# Mutating an antibody against an archaeal FeoA-like protein

Target, an archaeal ferrous iron transporter FeoA-like domain-containing protein: MEDNLIPLSSLKKKTTGKITSIDGGHQIKKRLQAMGIYDGTYVSVKTKQPFHGPLTIEVRGTQMTIGRGMANKIRVEVIE

Starting antibody Fv: VH: QVQLVQSGAEVKKPGSSVKVSCKASGGTSSNYPIHWVRQAPGQGLEWMGEIFPLDGLTDYNQRFKGRVTITADESTSTAYMELSSLRSEDTAVYYCARAHIDESGKVTMIWGQGTLVTVSS VL: DIVMTQTPLSLSVTPGQPASISCRSSQSLEKYSDDKNLHWYLQKPGQSPQLLIYEISNRASGVPDRFSGSGSGTDFTLKISRVEAEDVGVYYCMQTYQPQNTFGQGTKLEIK

Predicted structure:
């Protein structure tokens, strides 16, 4: 069960995750919330730049770029 | 041509701290993380941590138990690694490194020249 | 932490002969990920390390085609089809599956 809880940076492309927690302080959570990213949000990874480069994610039909550092702080449940 | 230039060698006493700088020159900014890697004399490579310039976040090797702090100053294109509560086992060459995509679309990685930190009484 | 184990730790090769280095991880580098989380570095004597192979099998910029990488899951291999004198040094694998990256212990390649 808990092996479905992974960092967003690890989520496979074209797979949907449900955000379960954000591992960071108030400022990190505030920045993500302004982008529409909070607990319960559904997210997918569209692209990953090679060799630990940034991700492109999609949230509510809007695509945005997120770095691997921020993606590592977001935990998701894999939706299969 | 992109270069990472590190600060010079340092000799430190046990219990003190060291802060090594890593300045990017001759290139454009990159969204790839800046890594810090060390190598004790005659030993292998040990990953210390990284900083992601896009979001300013860091990840650390837990074996340092919070003794490592990695920061960046985008205005000077300089990253820093500070190691506190130094021990003789921290004697090593410290490297910074960052990936880039070359003009042909292949990954390359630029390494600093290394900074020798010697910890002795 | 994911432990990366290289074999052999030391390798003596006659010039022109092939060489093969194994890297094994303590857990799969692929579970729940479509990233290729295994990379190879070379450190020549007296130099900073250099990226050799990224994402299992891609040669970094400037790396000759006699170097190749392969593998999956927990088992990865670096091959040199014809060893040359300039290939002397220590080879390291590194995993990026977990945010806390780890290197293998290194494989020293020498010329007989």
């Amino acid at each position: 069960m808990e092996d479905n809880l992974i960092p967003l940076s690890s989520l496979k492309k074209k797979t949907t995750g449900k955000i379960t927690s954000i591992d960071g302080g108030h400022q990190i959570k505030k920045r993500l919330q302004a982008m529409g990213i909070y607990d319960g949000t559904y997210v997918s990874v569209k692209t990953k730049q090679p060799f630990h480069g940034p991700l492109t994610i999609e949230v509510r039909g809007t695509q945005m770029t997120i770095g691997r550092g921020m993606a590592n702080k977001i935990r998701v449940e894999v939706i299969e | 041509q992109v270069q990472l230039v590190q600060s010079g060698a340092e000799v430190k006493k046990p219990g003190s701290s060291v802060k090594v700088s890593c300045k990017a020159s001759g290139g454009t900014s990159s969204n790839y993380p800046i890594h810090w890697v060390r190598q004790a004399p005659g030993q292998g490579l040990e990953w210390m941590g990284e900083i992601f310039p896009l979001d300013g976040l860091t990840d650390y090797n837990q074996r340092f138990k919070g003794r490592v702090t990695i920061t960046a100053d985008e205005s000077t294109s300089t990253a820093y690694m500070e190691l506190s509560s130094l021990r003789s086992e921290d004697t090593a060459v410290y490297y910074c490194a960052r990936a880039h995509i070359d003009e042909s679309g292949k990954v390359t990685m630029i390494w600093g020249q290394g900074t020798l930190v010697t910890v002795s009484s | 932490d994911i432990v990366m184990t290289q074999t052999p730790l030391s390798l003596s090769v006659t010039p022109g002969q092939p060489a093969s280095i194994s890297c094994r991880s303590s857990q799969s580098l692929e579970k729940y990920s479509d990233d290729k989380n295994l990379h190879w570095y070379l450190q020549k004597p007296g130099q900073s390390p250099q990226l050799l192979i990224y994402e299992i099998s891609n040669r970094a910029s400037g790396v000759p085609d006699r170097f190749s990488g392969s593998g999956s899951g927990t088992d990865f291999t670096l091959k040199i089809s014809r060893v040359e004198a300039e290939d002397v040094g220590v080879y390291y694998c590194m995993q990026t599956y977990q945010p806390q990256n780890t290197f293998g212990q290194g494989t020293k390649l020498e010329i007989k």

The site includes the target's Lys48–Pro54 stretch, its Ile66–Lys73 segment and the loop bearing Lys12 and Lys13. Antibody residues are prefixed H: (heavy) or L: (light), target residues have no prefix, and numbering is sequential along each chain.

All structures and binding verdicts are predictions, untested by experiment. Each variant is built on the running best, initially the starting design.

## 1. CDR-H3 and CDR-L1

H:A99L, L:D34Q and L:H39V: good idea or bad idea for binding?

Result: Bad idea; predicted binding drops. Neutral L:Gln34 keeps the hydrogen bond to the Lys13 backbone but loses the Lys48 salt bridge. The larger H:Leu99 reaches Pro50 and may crowd H:Val107, which leaves Pro50 and Phe51. L:Val39, like the histidine, touches Phe51.

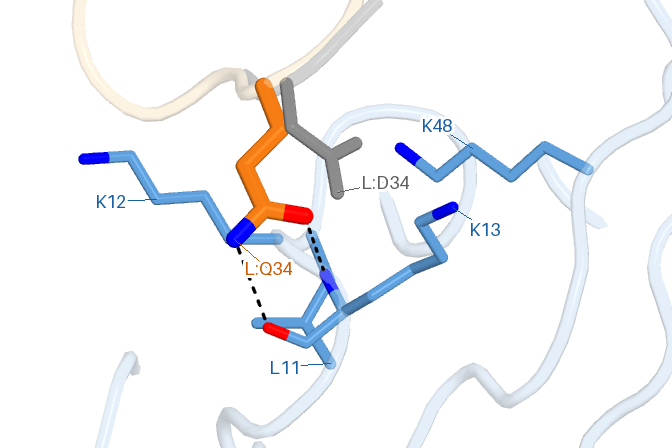
L:D34Q beside Lys12, Lys13 and Lys48, with the old side chain gray, the new one orange and target residues blue. Here and below, any dashes link polar atoms that lie close in one sampled model; the text follows the consensus of the predictions, so the two can differ.

## 2. CDR-H1, CDR-H2 and CDR-L3

Does the H:Y32F, H:F52Y, L:Q100T variant lose affinity?

Result: No, predicted affinity is about the same, and the running best stays. Lacking a hydroxyl, H:Phe32 drops the hydrogen bond to the Pro50 backbone but still meets His52 and Gly53. Either ring at H:52 covers Arg68 and Gly69, and neither residue at L:100 makes lasting contact.

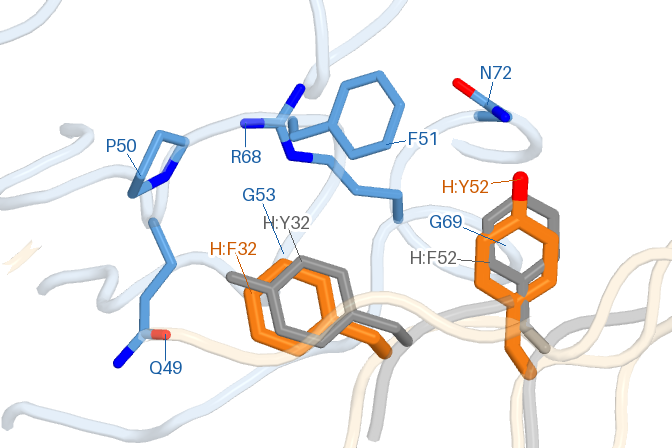
H:Y32F and H:F52Y with Pro50, Gly53, Arg68 and Gly69.

## 3. CDR-H2 and CDR-L1

What would you expect from H:F52M, H:D55L and L:D34N?

Result: Expect weaker binding. The antibody repositions, with H:52 moving from Arg68 and Gly69 to Pro54 and Gly67, and H:55 from Met70 to Thr65. L:Asn34 bonds to the Ser10 backbone, giving up aspartate's contacts with Lys12, Lys13 and Lys48.

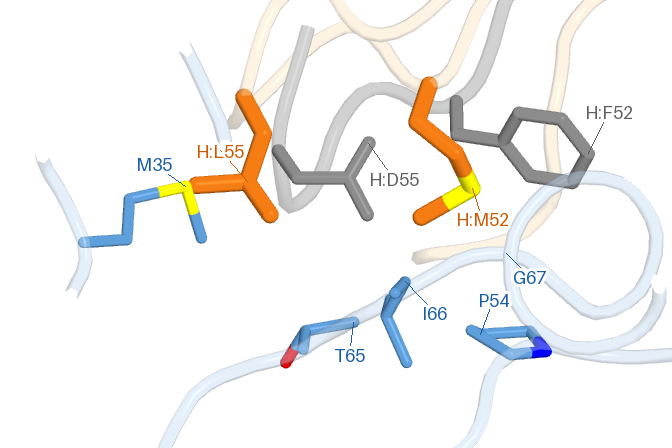
H:D55L and H:F52M near Pro54, Thr65 and Gly67, with the old binder overlaid on the new pose.

## 4. CDR-H2 and CDR-L1

What's the binding verdict on H:L54N, L:K31S and L:H39K?

Result: Unfavorable: weaker predicted binding. L:Lys39 still touches Phe51, but L:Glu55 loses Pro50 and its bond to the Phe51 backbone. A charge beside that hydrophobic ring may be costly. The other mutated positions have little or no target contact before or after.

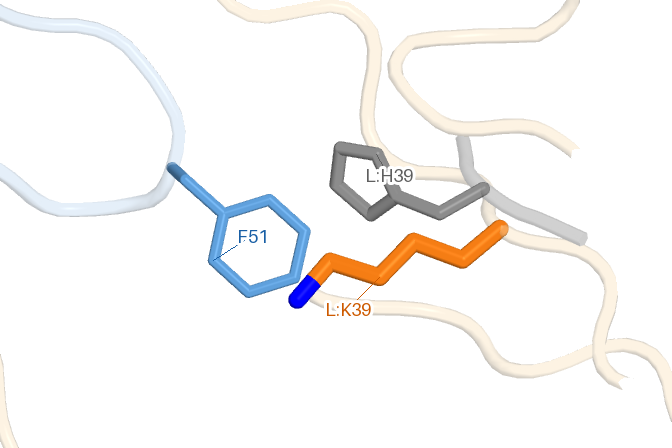
L:H39K beside Phe51.

## 5. CDR-H3 and CDR-L1

H:I101V, L:D35E and L:H39V: good idea or bad?

Result: Good idea; predicted affinity rises, and this becomes the running best. The shorter H:Val101 leaves Pro50, while L:Val39 keeps nonpolar contact with Phe51. L:Glu35 retains the Arg68 salt bridge but now only rests against Lys48.

The pose changes: H:Tyr32 switches its hydrogen bond from Pro50 to Gln49, H:Pro33 meets His52, and H:His35 bonds to the Phe51 backbone in place of L:Glu55. Variant 1 also contains L:H39V, so that mutation does not guarantee a gain.

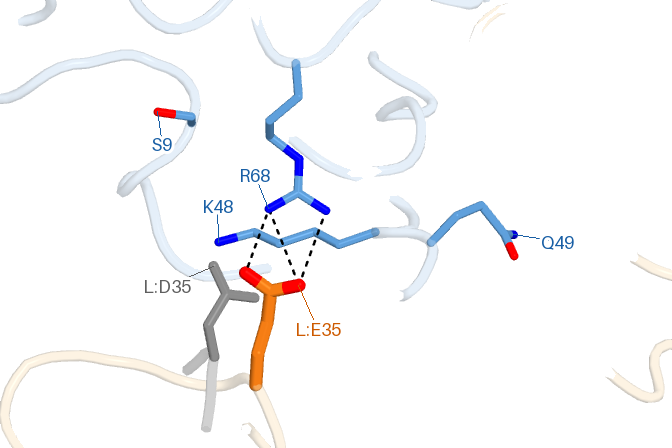
L:D35E with Lys48 and Arg68.

## 6. CDR-H1 and CDR-H2

Does the H:P33I, H:E50Y, H:F52L variant lose affinity?

Result: Yes, predicted affinity falls sharply. All three original residues touch His52, H:Glu50 with a hydrogen bond, and none of their replacements does. In the altered pose, H:Tyr50 lies on Gly53 and Pro54, H:Leu52 meets Thr65, and H:Ile33 only grazes the target.

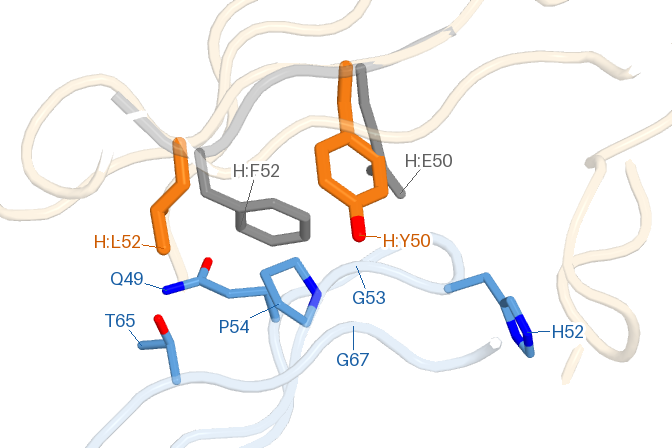
H:E50Y and H:F52L near His52, Pro54 and Thr65, with the old binder overlaid on the new pose.

## 7. CDR-H1 and CDR-H2

What would you expect from H:Y32K, H:E50G and H:F52N?

Result: Expect much weaker binding. H:Lys32 keeps the Gln49 hydrogen bond without the ring's packing. Glycine at H:50 has no side chain to bond with His52, and the small, polar H:Asn52 only brushes the surface phenylalanine covers.

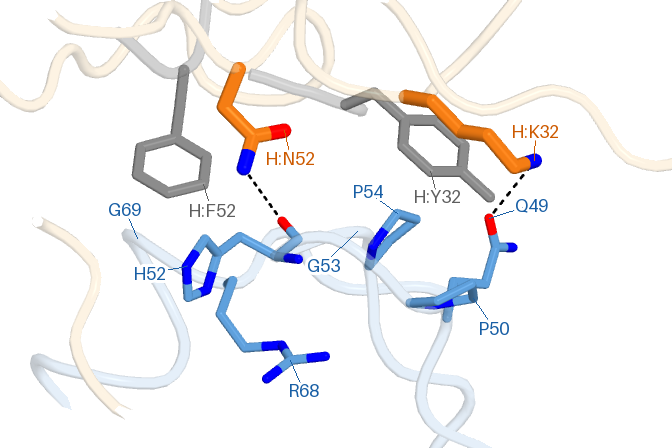
H:Y32K and H:F52N with Gln49, His52, Arg68 and Gly69.

## 8. CDR-H1, CDR-L1 and CDR-L3

What's the verdict on H:N31D, L:E35D and L:P99A?

Result: Unfavorable: modelled binding weakens. H:Asp31 stays on Pro54, L:Ala99 loses a faint His52 contact, and L:Asp35 regains the Lys48 salt bridge. H:Tyr32 returns from Gln49 to the Pro50 backbone. An added salt bridge need not improve the whole interface.

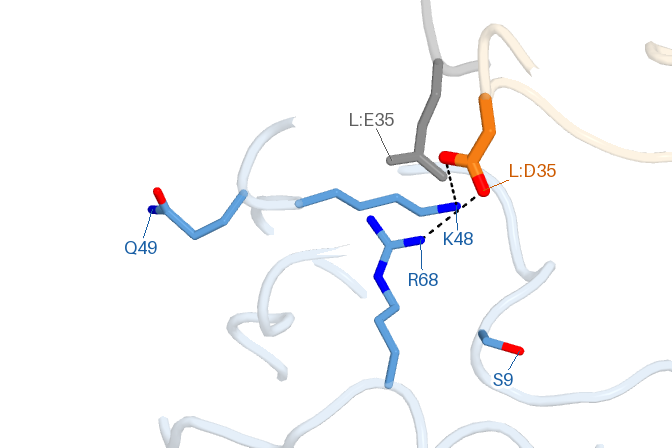
L:E35D with Lys48 and Arg68.

## 9. The heavy-chain CDRs

H:Y32D, H:D55Q and H:V101W: good idea or bad?

Result: Bad idea; computed binding drops. H:Trp101 spreads over Gln49, Pro50, Phe51, Gly53 and Pro54, and H:Gln55 keeps Met70. However, H:Asp32 disengages, H:Pro33 leaves His52, and H:His35 loses its Phe51 bond. Tryptophan's broad surface apparently cannot offset these losses.

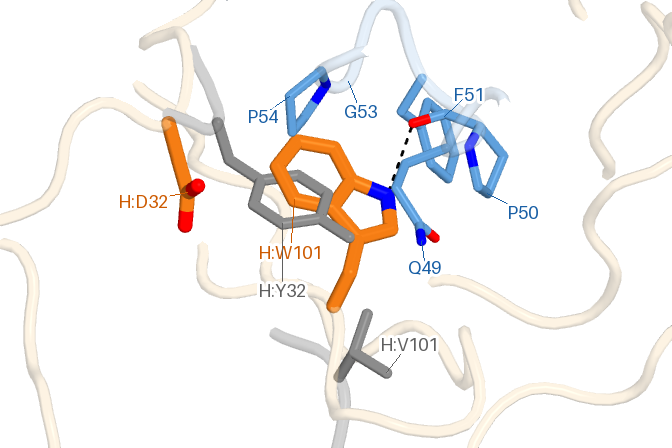
H:V101W and H:Y32D with Gln49, Pro50, Phe51 and Pro54.

## 10. CDR-H2, CDR-L1 and CDR-L3

Does the H:F52Y, L:Y32H, L:T96S variant lose affinity?

Result: Yes, a loss is predicted. H:Tyr52 keeps Arg68 and Gly69 but leaves His52, and H:Tyr32 trades Gln49 for Pro50. L:His32 gains a hydrogen bond to the Asp3 backbone, and the L:Ser96 backbone bonds to His52. These mixed changes do not clearly explain the drop.

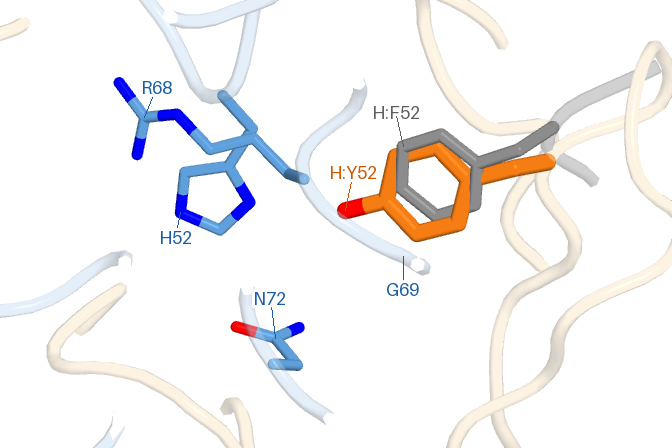
H:F52Y near His52, Arg68 and Gly69.

## 11. CDR-H2

What would you expect from H:E50S, H:F52Q and H:D55Q?

Result: Expect far weaker binding. The short H:Ser50 loses the His52 hydrogen bond, and H:Gln52 merely skims Arg68 and Gly69. As the antibody resettles, H:Gln55 adds hydrogen bonds to Arg31 and Gly67, seemingly poor compensation.

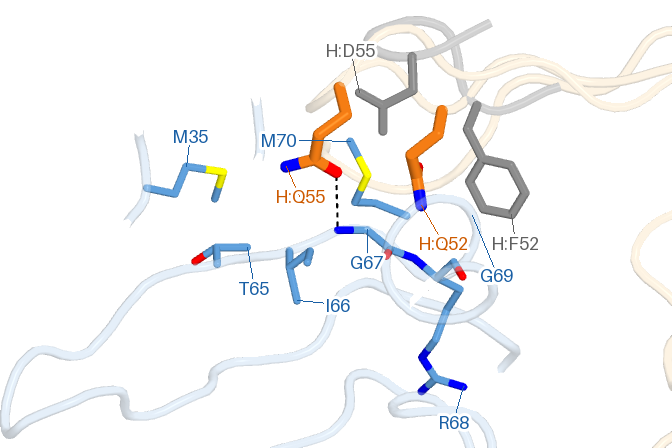
H:D55Q and H:F52Q with Gly67, Arg68, Gly69 and Met70.

## 12. CDR-H2, CDR-L1 and the light-chain framework

What's the verdict on H:L57W, L:D34Q and L:Y54V?

Result: Indifferent: no real predicted change, so the running best stays. In a shifted pose, bulky H:Trp57 adds Ile28 and Met70 to leucine's contacts with Gly69 and Lys73. L:Gln34 loses the Lys48 salt bridge and Lys13 bond, and L:Val54 loses Pro50. Gains and losses may cancel.

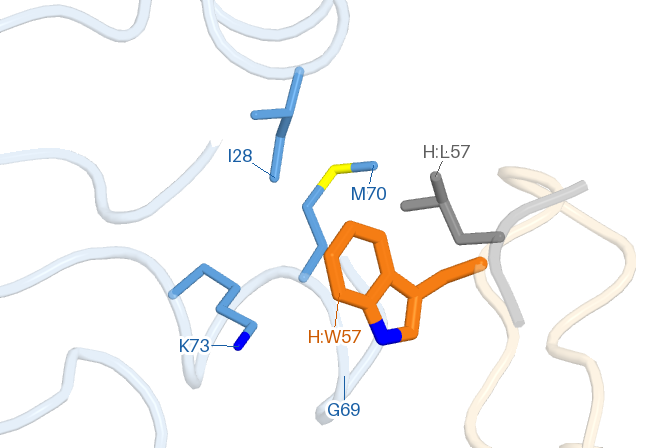
H:L57W with Ile28, Gly69, Met70 and Lys73, with the old binder overlaid on the new pose.

## 13. CDR-H2 and CDR-L3

H:F52Y and L:N101I: good idea or bad?

Result: Good idea; modelled affinity rises, giving a new running best. L:Ile101 sits against His52, which asparagine hardly reaches. H:Tyr52 leaves His52 but holds Arg68 and Gly69. Variants 2 and 10 carry H:F52Y without improving, so isoleucine's nonpolar packing is the likelier contributor, although it is never tested alone.

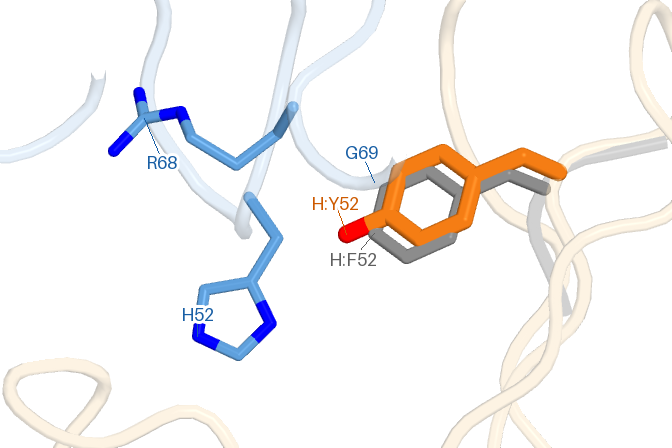
H:F52Y with His52, Arg68 and Gly69.

## 14. CDR-H1 and CDR-H2

Does the H:N31I, H:Y52V, H:L54Q variant lose affinity?

Result: No, predicted affinity is roughly preserved; the running best stays. H:Val52 loses target contact, while H:Ile31 adds Ile66 and H:Glu50 regains packing against His52. H:Gln54 keeps the backbone bond to Arg31. The ring at H:52 thus appears dispensable in this combination.

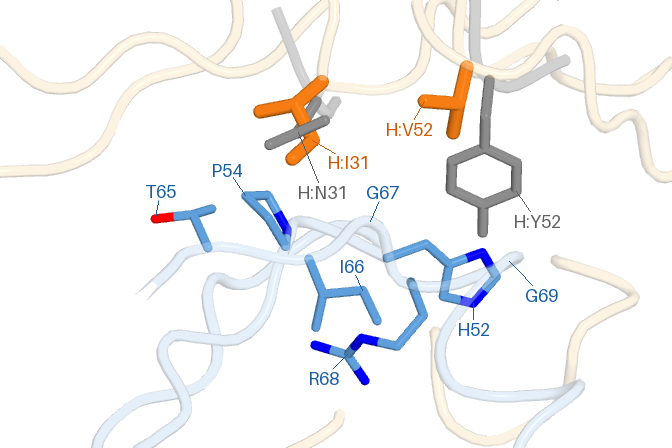
H:N31I and H:Y52V with Pro54, Ile66, Arg68 and Gly69.

## 15. CDR-H1 and CDR-H2

What would you expect from H:P33F and H:Y52E?

Result: Expect weaker binding. H:Phe33 keeps His52 and extends onto Arg68 and Gly69, tyrosine's former patch. H:Glu52 touches Gly67 and bonds to the Arg68 backbone without forming a salt bridge, so its charge may be poorly compensated.

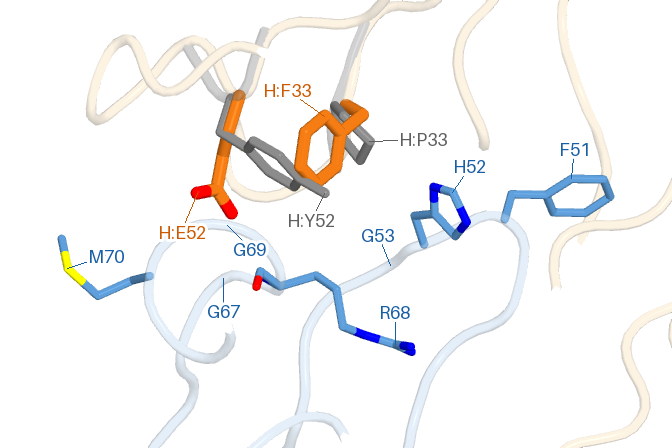
H:Y52E and H:P33F with His52, Gly67, Arg68 and Gly69.

## 16. CDR-H1, CDR-H2 and CDR-L3

What's the verdict on H:Y32F, H:L54H and L:P99T?

Result: Favorable: stronger predicted binding, and this becomes the running best. H:Phe32 still covers Gln49, Gly53 and Pro54, without the Gln49 hydrogen bond. H:His54 loses the Arg31 bond, and L:Thr99 only grazes His52 and Asn72. The contacts leave the gain unexplained.

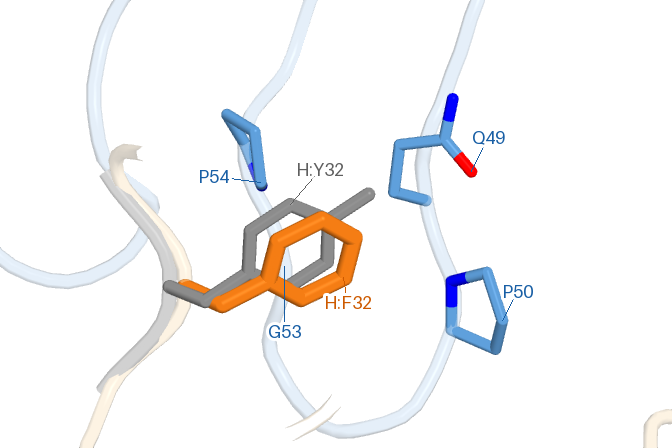
H:Y32F with Gln49, Gly53 and Pro54.

## 17. CDR-H2 and CDR-L1

H:Y52E and L:D34Y: good idea or bad?

Result: Bad idea; predicted binding drops steeply. H:Glu52 loses Arg68 and Gly69. L:Tyr34 still touches Lys12 but forfeits the Lys13 bond and Lys48 salt bridge. L:Glu35 picks up a bridge to Lys48, apparently too little to compensate.

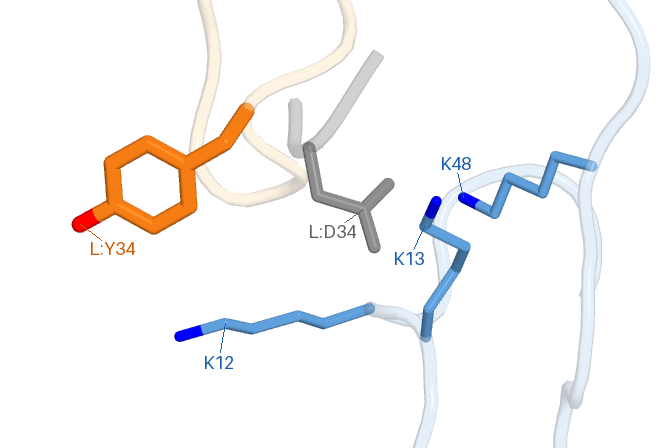
L:D34Y with Lys12, Lys13 and Lys48.

## 18. CDR-H3 and CDR-L1

Does the H:V107I, H:M109A, L:E35D variant lose affinity?

Result: Yes, computed affinity falls. H:Ile107 keeps Pro50 and Phe51, but H:Ala109 scarcely reaches Phe51, probably leaving a gap where methionine fits. The shorter L:Asp35 keeps the Arg68 bridge and loses touch with Lys48.

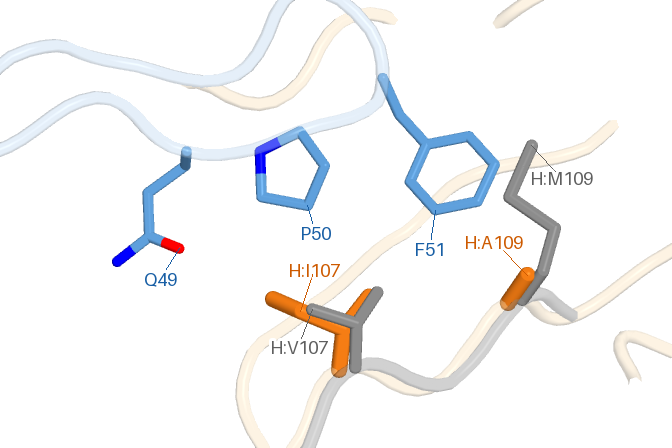
H:V107I and H:M109A with Gln49, Pro50 and Phe51.

## The overall best

Variant 16 is the best design, predicted to bind far better than the start, with a confidently modelled interface. It carries H:Y32F, H:F52Y, H:L54H, H:I101V, L:D35E, L:H39V, L:P99T and L:N101I.

Final sequence: VH: QVQLVQSGAEVKKPGSSVKVSCKASGGTSSNFPIHWVRQAPGQGLEWMGEIYPHDGLTDYNQRFKGRVTITADESTSTAYMELSSLRSEDTAVYYCARAHVDESGKVTMIWGQGTLVTVSS VL: DIVMTQTPLSLSVTPGQPASISCRSSQSLEKYSDEKNLVWYLQKPGQSPQLLIYEISNRASGVPDRFSGSGSGTDFTLKISRVEAEDVGVYYCMQTYQTQITFGQGTKLEIK

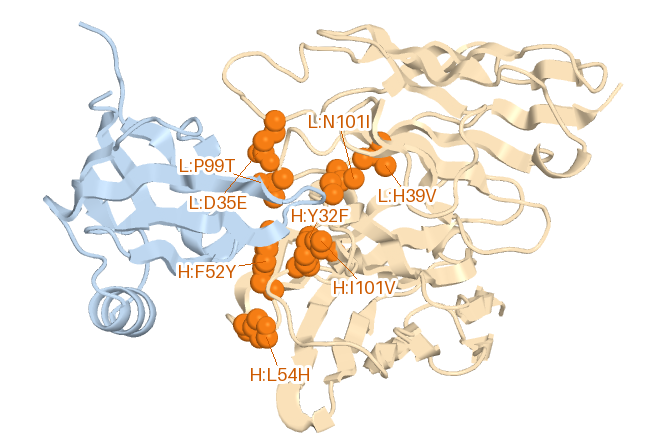
The final complex, with the target pale blue, the binder pale orange and side chains that differ from the start as orange spheres.

## What this target wants

Because the mutations come in groups, these preferences are inferences. The predictions favor a largely nonpolar pocket for Phe51, lined by H:Ala99, H:Val107, H:Met109, L:Val39, L:Leu51, L:Tyr54 and L:Met94, with H:His35 bonding to its backbone. At His52, they favor a hydrogen bond from H:Glu50 and nonpolar packing from H:Pro33 and L:Ile101.

Around this core, they favor aromatic rings at H:32, over Gly53 and Pro54, and at H:52, over Arg68 and Gly69, although one variant tolerates H:Val52. Acidic residues suit the basic patch, with L:Asp34 facing Lys48 and L:Glu35 facing Arg68.

The predictions argue most strongly against replacing H:Glu50 and the H:52 ring together. They also disfavor variants with charge at H:32 or L:39, nonaromatic polar residues at H:52, or alanine at H:109. Removing L:Asp34 accompanies weaker predicted binding except in the variant where H:Trp57 adds packing elsewhere.